User: A glutamate sits among the largely hydrophobic side chains of the site on this target, a bacterial XRE family transcriptional regulator.

The target is: MKKQVEMCLGDQIRSERYRKNLSQLSLSQQCGLHRSYIGLIERGEKNITVINCMKVANALGISLSELIARVESSLISRDCLAEVS

The starting binder, the first parent, is: SSSPEEEEEEEEERRRNRRRLRFQIIAFREFLDFLRRFSREARREGASRSVQREIRRLQRRFRRRLRRLEARLARR

The predicted pose of the binder on its target:
């Protein structure tokens, strides 16, 4: 379950980065964060801090609230139901 | 009313729906834990008051959604 939230957040950040045609390096530069940190976050391998999450959202041109709403929607989607047998 | 096969299909659908709902509830509880961590960090790290209010608003909204999901599970 913890893996699901962090994975969903990473997926939403990656998806929006792709939409903006940004590399991980470019996004990291806009956020003032290290490229490797962006990579870890996108893969769900690190718990992003709230300050850094806001920096990432701002660099992507979306609000923190919008990013979090997308994570919520992803958690409710069919992908979150894949464990039902 | 209906044949035994139709009753089994209906019961299986109800079981799938209950499992789906339980999974959503677990996911929302985990999400609220995530937001509680964000709230603590925002206070500790000195995030602006507007950011802190935004996180609290999100917590309240998701708490209400979770309560509705739990009520739906109780109704079956």

How do they meet?

Advisor: Two binder helices lie against the target. Binder Phe31 and Phe38 cover hydrophobic side chains, and binder Arg65 pairs with that glutamate, target Glu72. All structures and binding outcomes here come from prediction rather than experiment.

User: Does Glu41Arg + Glu54Lys leave the target bound more firmly in the predictions?

Advisor: No, far less firmly. The parent's Glu41, in the first helix, hydrogen-bonds to the backbone of target Val50, and its Glu54, in the second, to target Ser65. The mutant has no reliable placement. Positive side chains may suit these spots poorly, but either change could be responsible.

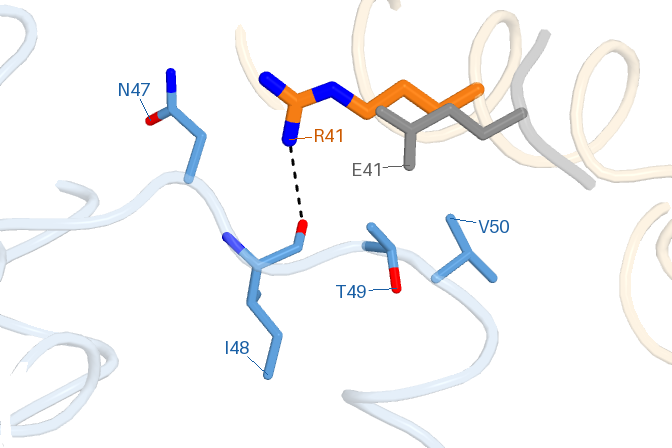
Glu41Arg near target Thr49 and Val50, with the old side chain gray, the new one orange and target residues blue. Only one of the repeated predictions is pictured each time, with dashes for its possible hydrogen bonds; some don't hold up in repeat predictions, and the text doesn't count them.

User: Is Arg20Lys + Glu45Asn predicted to be better, worse or the same?

Advisor: About the same. These first-helix changes give up contact with target Leu81 and most contact with target Ile51, respectively, so both contacts seem dispensable.

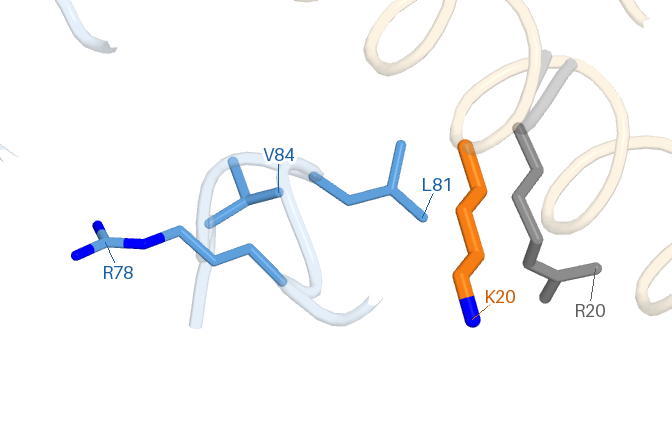
Arg20Lys with target Arg78, Leu81 and Val84.

User: Is Glu41Asp + Ala42Glu tolerated without loss of predicted affinity?

Advisor: No, affinity is expected to fall. Both positions lie by target Val50, which binder Ala42 only grazes, and the mutant's placement is uncertain. Aspartate may present its carboxylate poorly, or the added glutamate may be unwelcome beside a hydrophobic side chain.

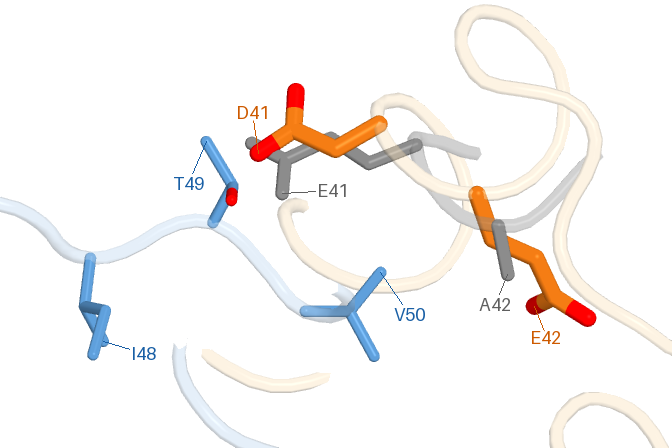
Glu41Asp + Ala42Glu with target Ile48, Thr49 and Val50.

User: Will the modelled binding be less tight after Phe23Trp + Glu41Ser?

Advisor: No, about equally tight. Binder Trp23 keeps target Met1 but loses Cys80. Binder Ser41 retains the packing and backbone hydrogen bond at target Val50, so a negative charge appears unnecessary there. Binder Glu45 gains a backbone bond to target Ile51, while binder Arg37 loses one to target Ile48.

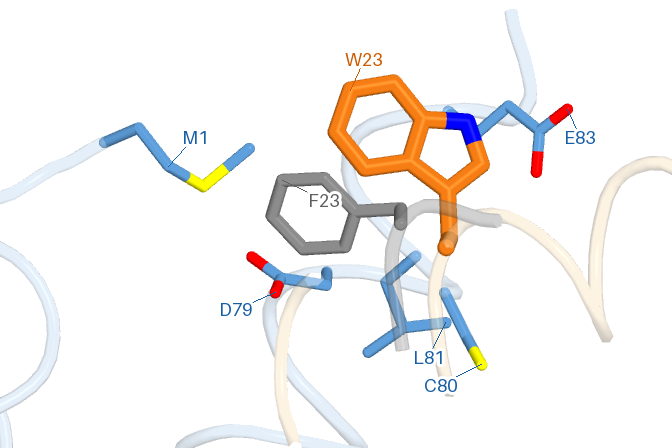
Phe23Trp with target Met1, Cys80 and neighbors.

User: Assess whether Ile26Tyr + Ala47Gly damages predicted binding.

Advisor: It doesn't; binding holds steady. Binder Ile26 rests on target Met1, whereas tyrosine only skims Met1 and Lys2. In the binder's loop, glycine drops Ala47's faint contact with target Ile51. The parent stays.

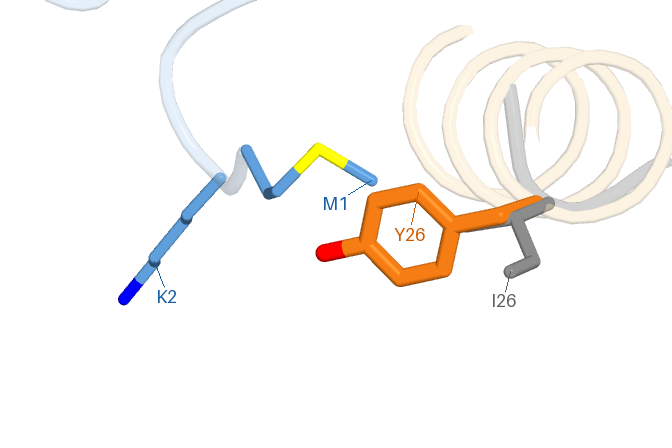
Ile26Tyr with target Met1 and Lys2.

User: I'm curious whether Leu35Ile gives a firmer predicted hold.

Advisor: No, it is about as firm. Both similarly sized hydrophobic side chains just brush target Ile68 from the first helix.

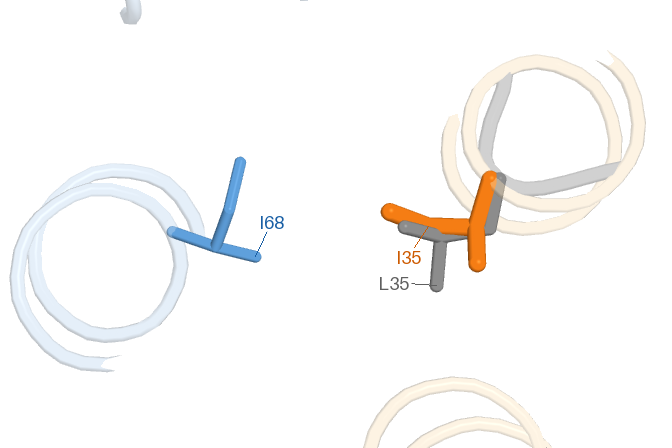
Leu35Ile with target Ile68.

User: How does Leu35Gln + Glu54Arg compare in the predictions?

Advisor: Worse. The mutant lacks a dependable pose. It puts a polar group near target Ile68 and replaces the glutamate bonded to target Ser65. Both mutants with a positive residue at binder position 54 fare badly, though each carries another change.

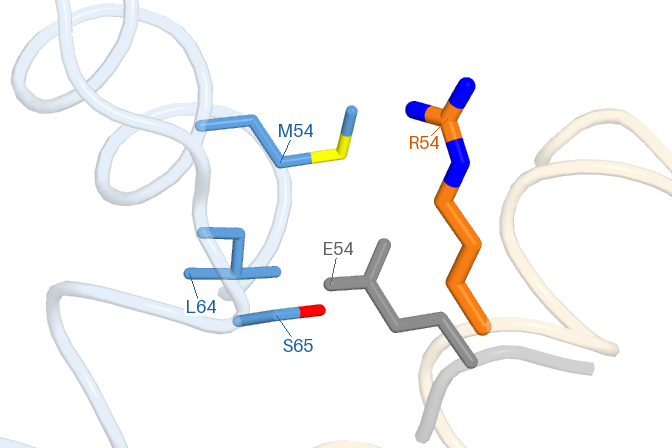
Glu54Arg with target Met54, Leu64 and Ser65.

User: Is Ala47Val tolerated in terms of predicted affinity?

Advisor: Yes, and it even improves. Where alanine hardly reaches target Ile51, valine settles against target Met54, and binder Phe38 gains contact with target Ile68. The larger loop residue probably buries more hydrophobic surface. This mutant becomes the parent.

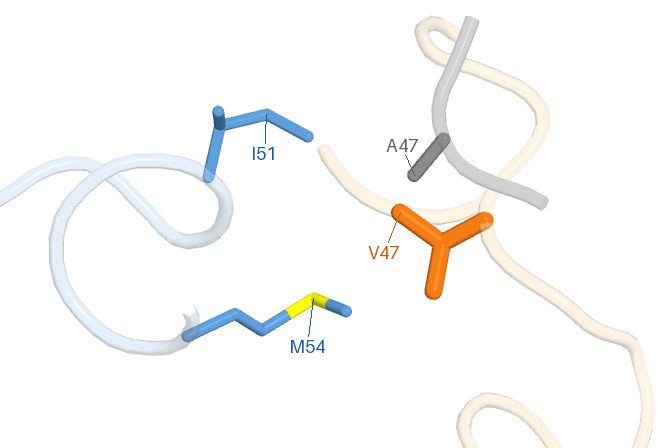
Ala47Val with target Ile51 and Met54.

User: Is the target expected to be held less tightly after Phe34Met + Leu58Phe?

Advisor: No, much more tightly. In the second helix, Leu58 contacts only target Ile68, while phenylalanine spreads across Ser65, Ile68, Ala69 and Glu72. In the first, Met34 keeps target Val5 but loses Leu9. Binder Glu30 gains contact with target Lys3 and a backbone bond to Val5, and binder Glu54 stops packing against target Ser65. Broader coverage plausibly helps, though the credit belongs to the pair. Both changes carry forward.

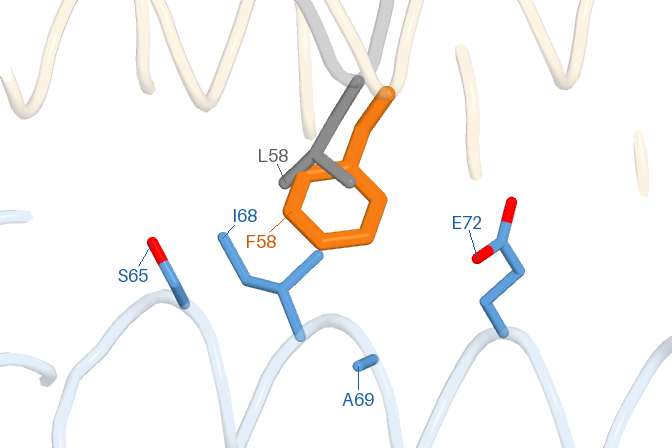
Leu58Phe with target Ser65, Ile68, Ala69 and Glu72.

User: Does Pro4Asp + Arg72Glu harm computed binding?

Advisor: It doesn't; binding is essentially stable. Neither binder position, one in each helix, has lasting target contact before or after. Binder Phe23 picks up target Glu83, but the parent stays.

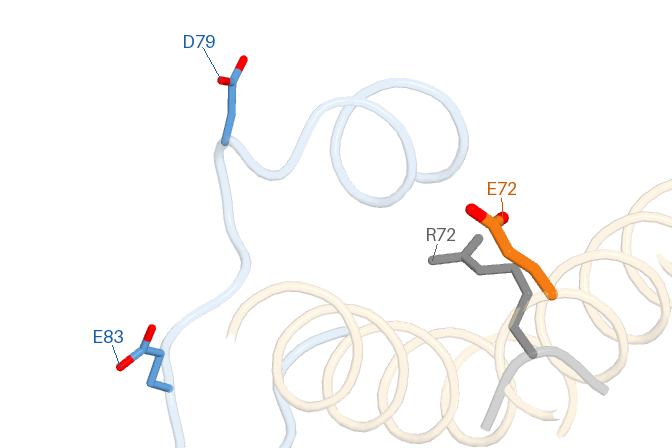
Binder change Arg72Glu with target Asp79 and Glu83.

User: Does Arg20Val + Phe58Arg make the modelled binding firmer?

Advisor: No, it stays about level. Binder position 20 trades a glancing contact with target Leu81 for packing against Arg78. Binder Arg58 loses target Ser65, but lies along Ile68 and Ala69 and forms a salt bridge with Glu72. Its long chain and charge may substitute for the ring. Neither change is kept.

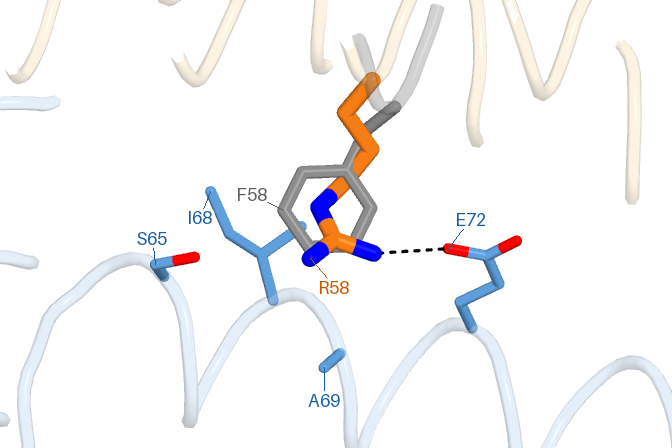
Phe58Arg with target Ser65, Ile68, Ala69 and Glu72.

User: Is Phe62Thr + Arg72Glu better, worse or the same, as predicted?

Advisor: Better. Binder Phe62, in the second helix, lies against target Glu72 and Ile76, yet neither new residue makes steady target contact, so the contacts don't explain the gain. Arg72Glu made little difference alongside Pro4Asp, which hints at Phe62Thr without isolating it. This mutant is the new parent.

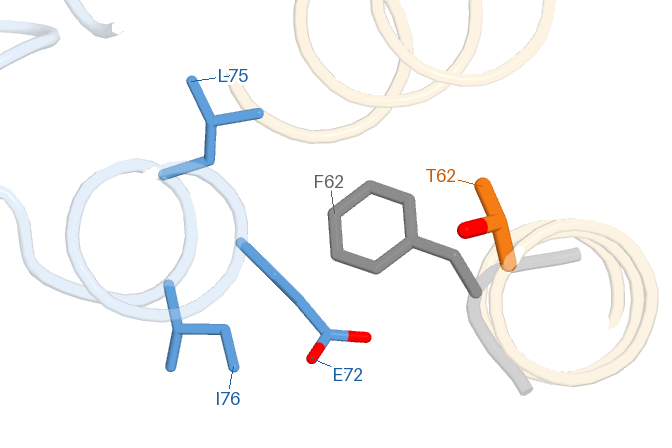
Phe62Thr with target Glu72, Leu75 and Ile76.

User: Can predicted affinity withstand Arg37Phe + Arg61Lys?

Advisor: Yes, it is about unchanged. Binder Arg37 has a salt bridge to target Glu6 and a backbone bond to Ile48, while phenylalanine merely brushes Ile48 and Thr49. Binder Lys61 preserves arginine's salt bridge to target Glu72. Arg37's polar links therefore look optional, but the parent remains.

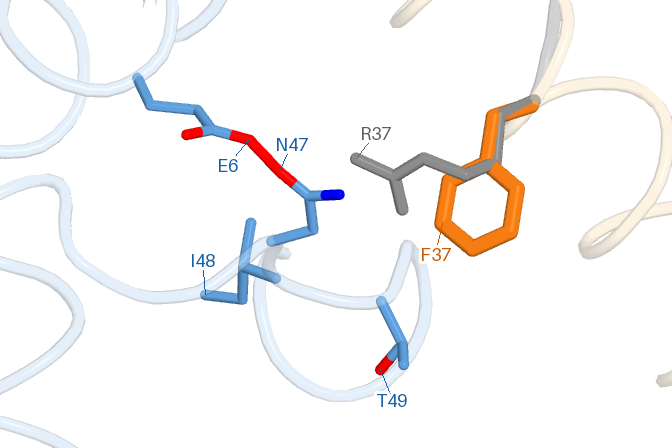
Arg37Phe with target Glu6, Asn47, Ile48 and Thr49.

User: Will Glu54Phe loosen the predicted binding?

Advisor: No, it is about as tight. In this parent, Glu54 scarcely contacts target Ser65. The ring rests on target Leu64 and Ser65, but binder Phe58 loses Ser65, perhaps cancelling any benefit. The change is not kept.

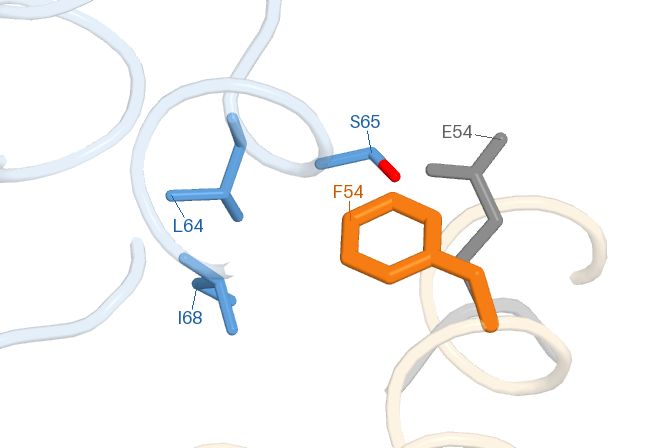
Glu54Phe with target Leu64, Ser65 and Ile68.

User: Assess whether Phe31Tyr + Ala42Glu hurts modelled binding.

Advisor: It does; binding suffers. Binder Tyr31 keeps phenylalanine's contacts with target Val5, Ile68, Val71, Glu72 and Leu75, and Glu42, like alanine, grazes target Val50. Binder Phe58 loses target Glu72. A hydroxyl in this greasy patch may be costly, but Ala42Glu also appeared in an earlier weaker mutant, so the cause is unresolved.

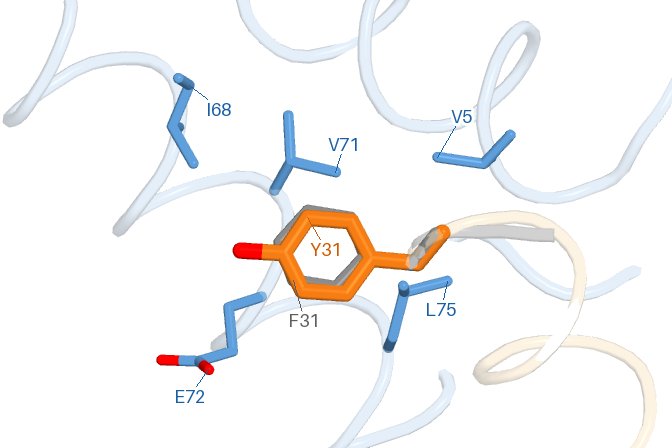
Phe31Tyr with target Val5, Ile68, Val71, Glu72 and Leu75.

User: Does Gln24Asn + Phe31Thr firm up the predicted binding?

Advisor: No, it is far weaker. Binder Gln24 hydrogen-bonds to the backbone of target Ile76, whereas the shorter asparagine only skims Asp79. Binder Thr31 keeps just faint contact with target Val5 and Leu75. Emptying the ring's hydrophobic patch is the likelier cause, though the lost bond may contribute.

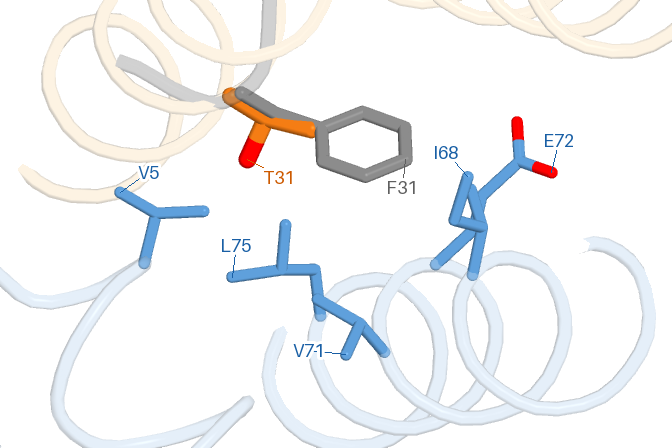
Phe31Thr with target Val5, Ile68, Val71, Glu72 and Leu75.

User: Which design comes out best overall?

Advisor: The one carrying Phe34Met + Ala47Val + Leu58Phe + Phe62Thr + Arg72Glu. It is predicted to bind far better than the start, with a confidently modelled interface.

Its sequence is: SSSPEEEEEEEEERRRNRRRLRFQIIAFREFLDMLRRFSREARREGVSRSVQREIRRFQRRTRRRLRRLEAELARR

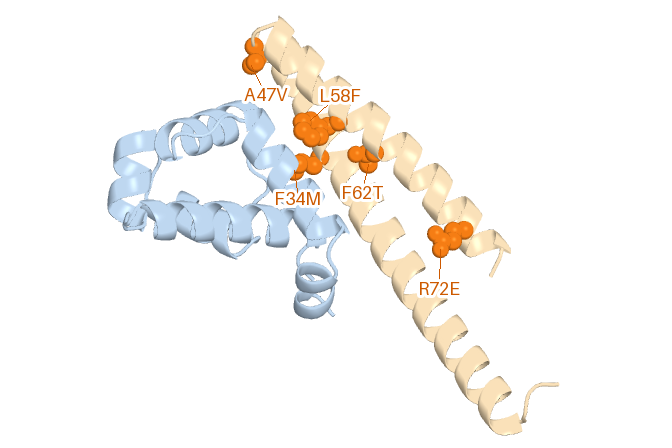
The final complex, with the target pale blue, the binder pale orange and side chains that differ from the start as orange spheres.

User: What does this target want from a binder?

Advisor: The predictions favor a hydrophobic core around target Ile68. Binder Phe31 covers it along with target Val5, Val71 and Leu75, while binder Phe38, never varied, extends the core to target Ile48, Val50 and Cys53. Binder position 58 suits a large side chain spanning target Ile68 to Glu72, either phenylalanine or arginine, and valine in the loop at 47 adds cover on target Met54.

Around that core, the favored designs have a hydrogen-bonding glutamate or serine at binder position 41, by target Val50's backbone, and a positive residue at 61, facing target Glu72. Methionine at 34 and threonine at 62 belong to improved pairs, so those positions need no ring.

The changes to avoid, all seen only in pairs, are threonine or tyrosine at binder position 31, arginine or aspartate at 41, glutamate at 42, a positive charge at 54, glutamine at 35 and asparagine at 24.